# An antibody Fv against ribosomal protein bL21

The surface this antibody covers on bL21, a large ribosomal subunit protein from the Terrabacteria group, consists of β-strands and adjoining loops. Hydrophobic side chains lie among lysines, glutamates and glutamines. The structures and binding outcomes described here are all computed, not measured.

Target: MFAIIETGGKQILVKEGQTIFIEKIEGQEGSTVKFDKVLLVGEKIGKPYLEKAYVEGVIQKQGKSKKIIVYRHNAKSTHKRKLGHRQPYTRVEVKKIVG

Starting Fv: VH: DVQLQESGPSLVKPSQTLSLTCSVTGDSITYHFWSWIRKFPGNRLEYMGYVDFKGDTTYNPSLKSRISITRDTSKNQYYLDLNSVTTEDTATYYCANLLRGYWGQGTLVTVSA VL: DIVLTQSPATLSVTPGNSVSLSCRASQSGNSLFHWYQQKSHESPRLLIKFDNKRASGIPSRFSGSGSGTDFTLSINSVETEDFGMYFCQQFDLPPNTFGGGTKLEIK

Backbone model:
């Protein structure tokens, strides 16, 4: 069973049992999350969403990607700072596709 | 039945913009994902990009500086513009709905002086 | 970038025999694989979607299998209409890459 969901402004293909990495969502590790913006389940295609479909998952980890170094400049000074930035993400195990 | 049909010039000069139209019948382009694909001499296929149901676009990074995909929902058409072409852009161009497996017939575009 | 390597480049077979076509990804991902057939002067035809699901109207002699980085298209009892090019594609949103193809030809 597979579906396409929309989360974090992105479309993501998912299968039951698959681990996915998505834009951070709220929730504790181990908690259940529900994705109700479903574009497709198997051969059923939404226009644009399948209103009665959903995908359930379990949050496995709240993390950050590799550090990205971001330079920032103040327009009125020569002050230049090196900032570390790591993109937040949520790792989810897809448990169930209903649709 | 869903049908896709490419149209546009078959010959484009180097440095010009290649512009193609995909006309879709039997389905609305306001649903799903609508792609452009090209096939080079020697049978290599290259994904170019798509426009989604919201009108948002996603492009192959190798083409991002030169490609534009747009649509006209009132005509049920979507379009490819590829800027600054060279002879290396000579290919057969397809419009496609890859999730459903629908492809146009393809149109050969030759880039030659 | 994920590179899809198809092997063999050419496969010669006598009609009635069975064959397997290989597609290997350079790394594992969350994507699924499609298989296409393309005959001379025709558009690609979707055979297998999402690793192992036959597209509508595709004969049961075609099947897909594999996972992770290794995928196989199997054709049981090849018919003369089956000769042509076969491509794998890593399907993602957006779809990213196509394999180089396998030419299936009469022995």
């Amino acid at each position: 069973m597979f579906a396409i969901i929309e989360t974090g402004g992105k479309q993501i293909l998912v299968k039951e049992g698959q681990t996915i990495f998505i834009e951070k969502i709220e929730g504790q590790e181990g908690s259940t999350v529900k994705f109700d913006k479903v574009l497709l389940v198997g051969e059923k295609i939404g226009k644009p969403y399948l209103e009665k479909a959903y995908v359930e998952g379990v949050i496995q980890k709240q993390g950050k990607s590799k550090k990205i170094i971001v330079y920032r400049h103040n327009a009125k000074s020569t002050h230049k700072r090196k900032l570390g930035h790591r993109q937040p993400y949520t790792r989810v195990e897809v448990k169930k596709i209903v649709g | 039945d869903v049908q896709l049909q490419e149209s546009g010039p078959s010959l484009v000069k180097p440095s010009q913009t290649l512009s193609l139209t995909c006309s879709v019948t039997g389905d609305s382009i306001t649903y799903h994902f609508w792609s452009w694909i090209r096939k080079f001499p020697g049978n290599r296929l290259e994904y170019m990009g798509y426009v989604d149901f919201k009108g948002d676009t996603t492009y192959n990074p190798s083409l991002k500086s030169r490609i534009s995909i747009t649509r006209d929902t009132s005509k049920n058409q979507y379009y490819l513009d590829l800027n600054s072409v060279t002879t290396e852009d000579t290919a057969t161009y397809y419009c496609a709905n890859l999730l459903r497996g629908y492809w146009g017939q393809g149109t050969l575009v030759t880039v030659s002086a | 970038d994920i590179v899809l390597t198809q092997s063999p480049a050419t496969l010669s077979v006598t009609p009635g025999n069975s064959v397997s076509l290989s597609c290997r990804a350079s790394q594992s991902g969350n994507s699924l694989f499609h298989w296409y057939q393309q005959k001379s002067h025709e558009s690609p035809r979707l055979l297998i979607k999402f690793d192992n699901k036959r597209a509508s109207g595709i004969p049961s002699r075609f099947s897909g299998s594999g996972s992770g980085t290794d995928f196989t298209l199997s054709i049981n009892s090849v018919e003369t209409e089956d000769f042509g090019m076969y491509f794998c594609q890593q399907f993602d949103l957006p779809p990213n890459t196509f394999g180089g193809g396998t030419k299936l030809e009469i022995k």

Numbering runs sequentially along each chain. Residues labelled VH or VL belong to the antibody, and all others to the target. Each design is compared with its parent, the best design up to that point.

## VH H32P/VL N30F

VH His32 rests against Ile45, while VL Asn30 hydrogen-bonds to Gln18. Owing to these mutations, the complex is predicted to weaken, and the parent stays. No reliable binding arrangement emerges. Proline may distort its loop and phenylalanine cannot supply the hydrogen bond, but their effects are not separable.

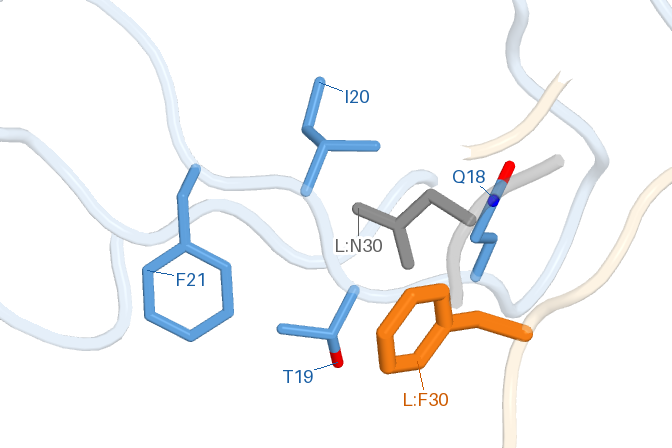
VL N30F, overlaid on the parent's pose near Gln18 and Thr19, with the old side chain gray, the new one orange and target residues blue. In every panel, a dashed line is a polar contact in that particular model; the discussion ignores those that don't recur across predictions.

## VH F53Y/VL F33Y

VH Phe53 lies against Leu39 and Pro48, and VL Phe33 has no steady target contact. The binder bearing both tyrosines is predicted to stick less well than the parent and is dropped. Its placement is uncertain, so the contacts cannot show which added hydroxyl matters.

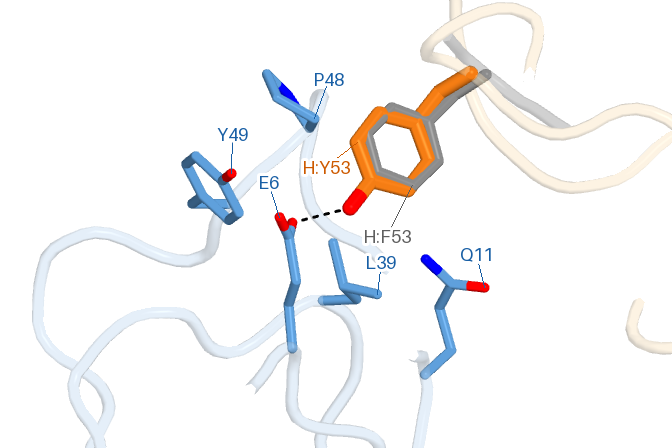
VH F53Y with Glu6, Gln11, Leu39, Pro48 and Tyr49.

## VL L32Y/F50T

VL Leu32 touches Leu13 and Lys15, and VL Phe50 meets Phe2. Introducing this pair is expected to lower binding sharply, so the parent stands. The model finds no dependable pose. Tyrosine may crowd its site, or threonine may be too small to cover Phe2.

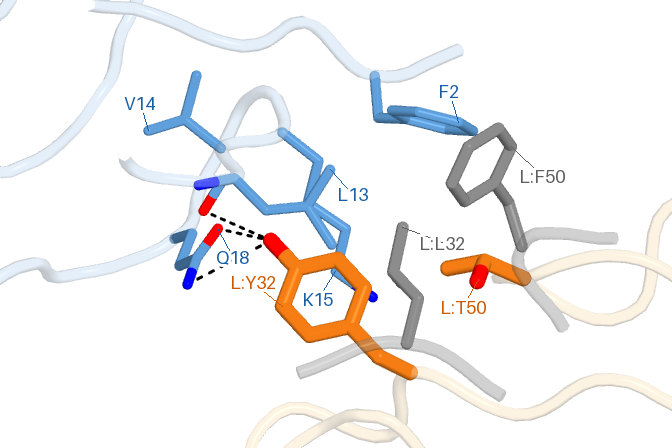
VL L32Y/F50T with Phe2, Leu13 and Lys15.

## VH Y31R

VH Tyr31 lies along Lys47. Against the target, Y31R makes for a much worse predicted binder and is discarded. The docking is unresolved, but an aromatic ring suits a lysine's hydrocarbon stem and charged tip, whereas arginine probably brings charge repulsion.

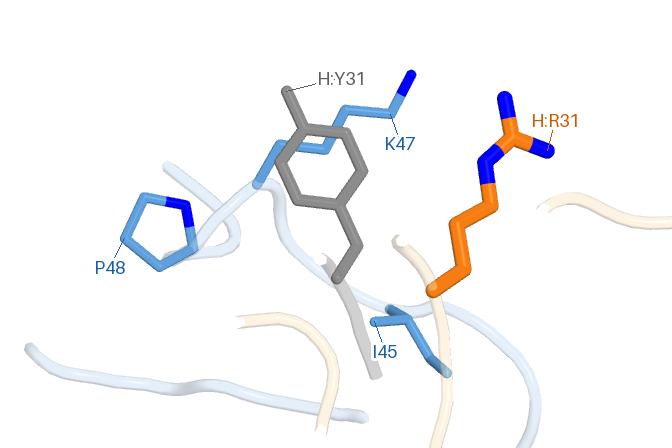
VH Y31R with Ile45, Lys47 and Pro48.

## VH F53K/VL N30Q

These mutations replace the VH ring beside Leu39 and Pro48 and lengthen the VL amide that bonds to Gln18. In the prediction, the binder bearing them underperforms the parent by a wide margin and is set aside. No pose is trustworthy. A charge against nonpolar residues or a misplaced amide could each contribute.

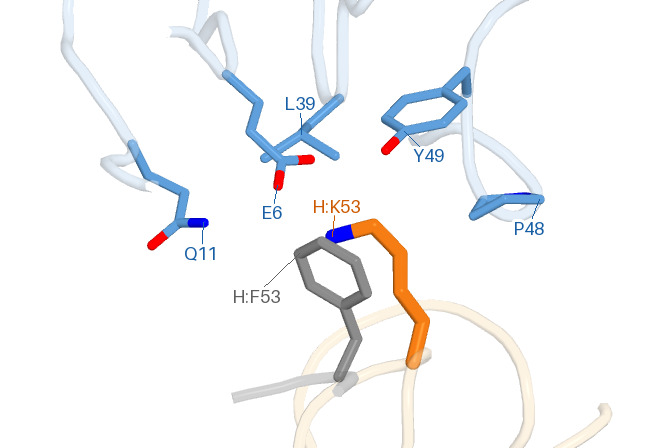
VH F53K with Glu6, Leu39, Pro48 and Tyr49.

## VH Y31W/VL D51R

VH Tyr31 contacts Lys47, and VL Asp51 forms a salt bridge with Lys15. As far as predicted binding goes, this pair is strongly detrimental, and the parent remains. The complex has no well-defined geometry. Reversing the charge beside Lys15 is a plausible cause, though tryptophan's bulk may also count.

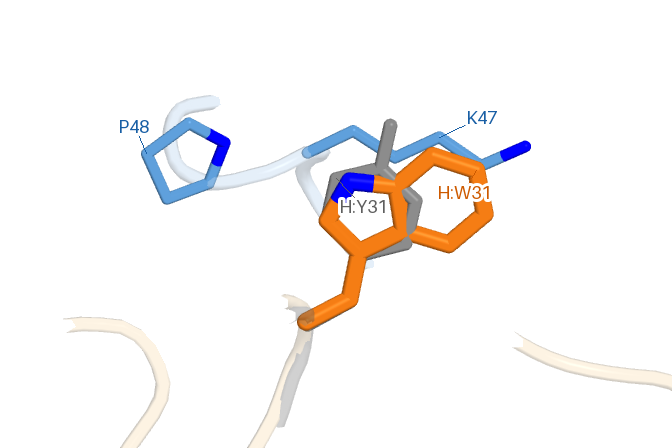
VH Y31W, overlaid on the parent's pose beside Lys47 and Pro48.

## VH R100T/VL L93F

VH Arg100 leans on Ile45, while VL Leu93 meets Ile4 and Gln11. Owing to these mutations, the modelled complex weakens greatly, and neither is kept. The Fv cannot be placed with confidence. Threonine may fall short of Ile45, or the rigid ring may fit poorly where leucine sat.

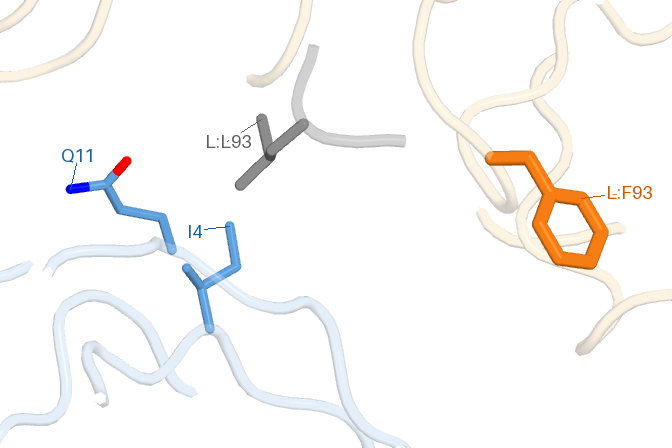
VL L93F, overlaid on the parent's pose beside Ile4 and Gln11.

## VH H32L

In the parent, VH His32 touches only Ile45. The binder bearing H32L is predicted to stick far better and becomes the new parent. Leucine reaches both Leu40 and Ile45. Elsewhere, VH Phe33 gains contact with Ile4, while VL Leu32 loses Lys15. An aliphatic side chain probably suits this hydrophobic patch better than a polar imidazole, and it leaves the backbone free of proline's constraints.

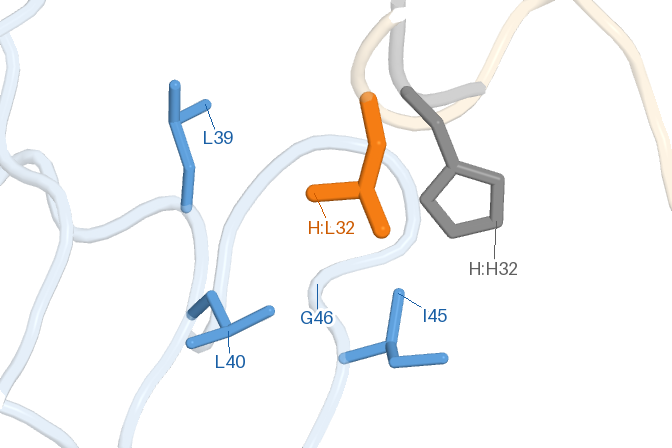
VH H32L with Leu39, Leu40 and Ile45.

## VL N30I

VL Asn30 still touches Gln18 and hydrogen-bonds to it. Introducing N30I is expected to lower binding steeply, so asparagine stays. No credible pose results. Isoleucine is similar in size but branched and nonpolar, which suggests that this site values asparagine's shape and polarity.

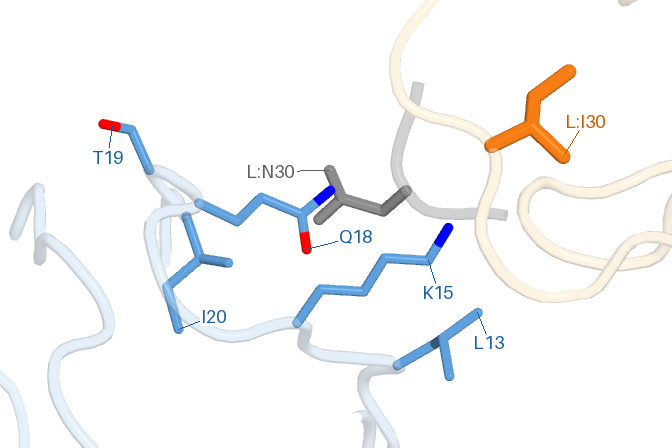
VL N30I, overlaid on the parent's pose near Leu13, Lys15 and Gln18.

## VH F53M

In the current parent, VH Phe53 contacts Gln11, Leu39, Pro48 and Tyr49. Against the target, F53M makes for a worse predicted binder and is not retained. Methionine keeps Gln11 and Leu39 but loses Pro48 and Tyr49. A flat ring apparently spans this site better than a flexible chain.

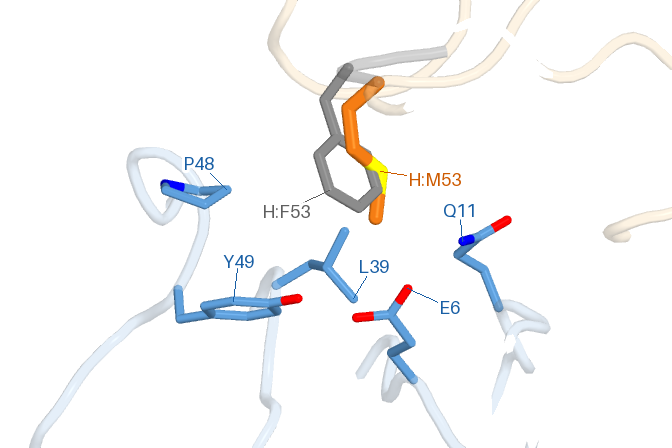
VH F53M with Gln11, Leu39, Pro48 and Tyr49.

## VL N30Q/K53N

VL Asn30 bonds to Gln18, and VL Lys53 now forms a salt bridge with Glu43. The binder bearing both mutations is computed to underperform the parent badly and is dropped.

The pose shifts. VL Gln30 touches Gln18 and Thr19 but hydrogen-bonds to the Thr19 backbone instead, and VL Asn53 only grazes Phe2. VL Leu32 trades Phe2 for Lys15, and VL Phe50 gains Leu13. VH Leu99 loses Leu40, and VL Ser31 loses its backbone hydrogen bond to Lys15. The new contacts seem not to repay the lost salt bridge and disturbed fit.

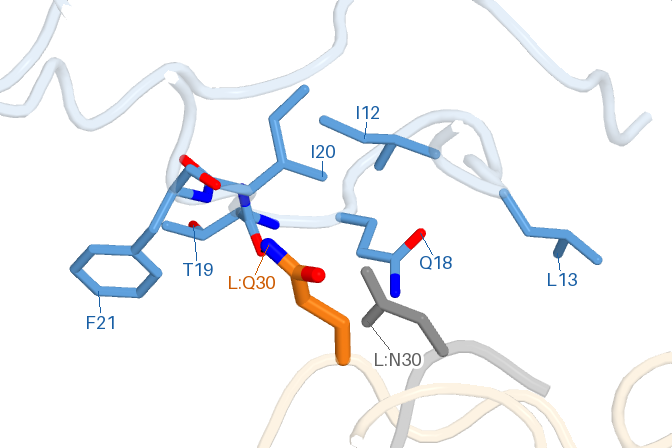
VL N30Q with Gln18, Thr19 and Ile20.

## VH F53Y/R100L

VH Phe53 spans Gln11, Leu39, Pro48 and Tyr49, while VH Arg100 rests on Ile45. As far as predicted binding goes, the pair is beneficial, and this design becomes the parent.

Tyrosine keeps the ring's contacts and adds hydrogen bonds to Glu6 and Gln11. Leucine maintains the Ile45 contact without placing a charge beside it. Either could account for the gain. The earlier loss with F53Y may therefore reflect its companion, VL F33Y, or the absence of VH H32L and R100L.

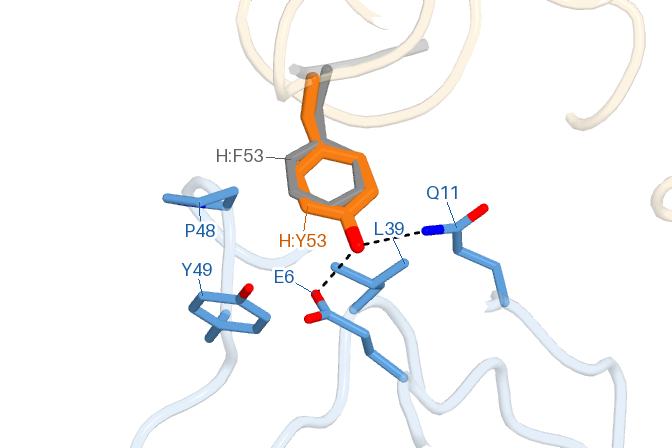
VH F53Y with Glu6, Gln11, Leu39, Pro48 and Tyr49.

## VH Y53M/VL N30T

VH Tyr53 combines ring contacts with hydrogen bonds to Glu6 and Gln11, and VL Asn30 bonds to Gln18. Owing to these mutations, the complex is predicted to weaken severely, and the parent is kept.

Methionine retains only Leu39. Threonine preserves the Gln18 bond and adds a backbone hydrogen bond with Lys15. VH Asp27 gains a salt bridge to Lys47, but VH Leu32 loses Leu40 and VL Asp51 loses its bridge to Lys15. Removing the ring is a likely cost, as with F53M, although threonine may share the blame.

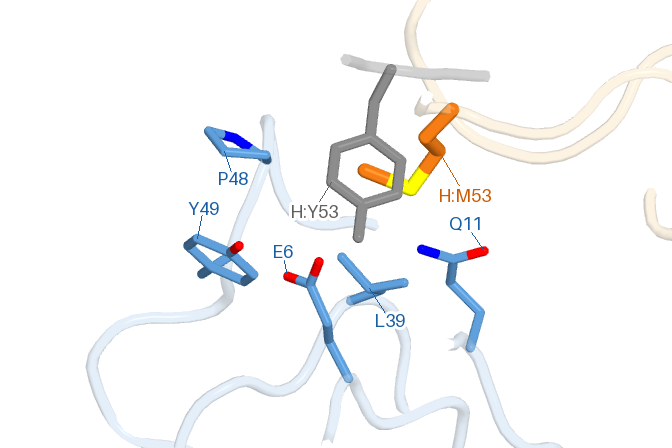
VH Y53M with Glu6, Gln11, Leu39, Pro48 and Tyr49.

## VL F50D/D51A

VL Phe50 covers Phe2, and VL Asp51 pairs with Lys15. The binder bearing these mutations is expected to stick less well than the parent and is not carried forward. VL Asp50 takes over the Lys15 salt bridge, while VL Ala51 makes no lasting contact. With the charge pair merely relocated, the missing aromatic contact with Phe2 probably explains the loss.

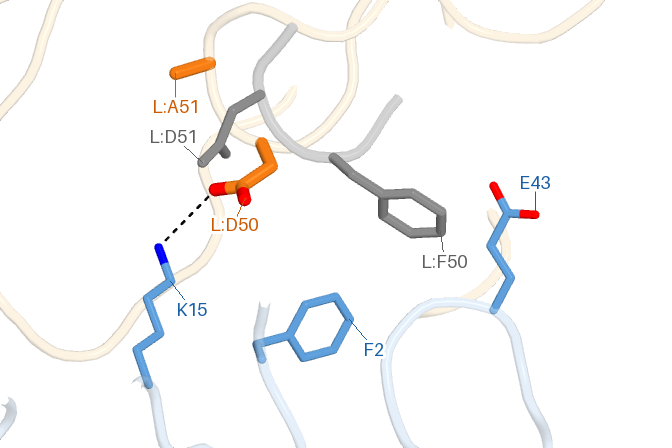
VL F50D/D51A with Phe2, Lys15 and Glu43.

## VH D27M/VL P95L

Neither VH Asp27 nor VL Pro95 contacts the target steadily in the parent. Introducing this pair is predicted to raise binding, and both mutations are kept. Methionine just brushes Ile45, and leucine makes no steady contact, so the contacts do little to explain the gain.

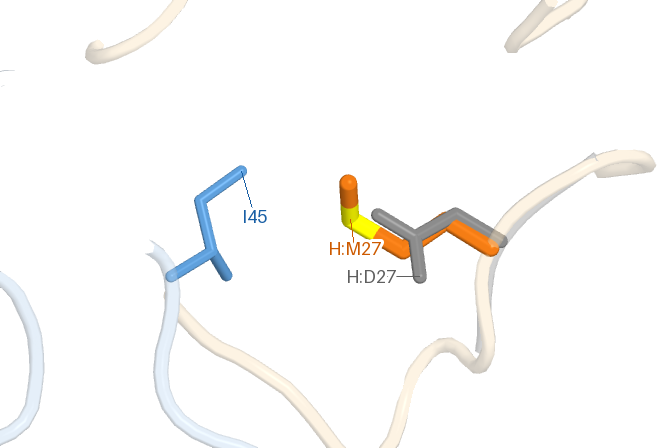
VH D27M with Ile45.

## The resulting Fv and the target's preferences

The best design carries VH D27M/H32L/F53Y/R100L and VL P95L. Its interface is modelled with confidence, and its predicted binding is far better than that of the starting Fv.

Final Fv: VH: DVQLQESGPSLVKPSQTLSLTCSVTGMSITYLFWSWIRKFPGNRLEYMGYVDYKGDTTYNPSLKSRISITRDTSKNQYYLDLNSVTTEDTATYYCANLLLGYWGQGTLVTVSA VL: DIVLTQSPATLSVTPGNSVSLSCRASQSGNSLFHWYQQKSHESPRLLIKFDNKRASGIPSRFSGSGSGTDFTLSINSVETEDFGMYFCQQFDLPLNTFGGGTKLEIK

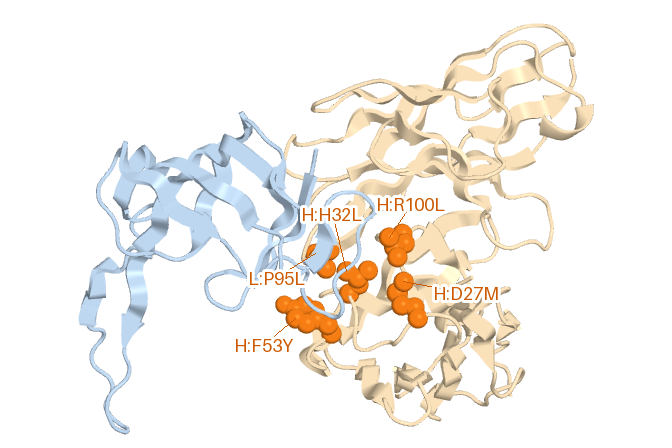
The final complex, with the target pale blue, the binder pale orange and side chains that differ from the start as orange spheres.

The predictions favor aliphatic side chains over Ile4, Leu40 and Ile45. Leucine at VH 32 is the one gain traced to a single mutation, and leucines at VH 99, VH 100 and VL 93 extend the coverage. VL Leu32 does the same for Phe2 and Leu13.

Aromatic rings are favored at VH 31 against Lys47, at VL 50 against Phe2, and at VH 53, where tyrosine spans Leu39, Pro48 and Tyr49 while bonding to Glu6 and Gln11. The preferred polar partners are VL Asn30 for Gln18, VL Asp51 for Lys15, and VL Lys49 and Lys53 for Glu43.

The predictions argue against positive charge facing Lys15 or Lys47, against trading interface rings for small or flexible side chains, and against replacing VL Asn30. Much of this evidence comes from paired mutations, and the clearest single cases are VH Y31R, VH F53M and VL N30I.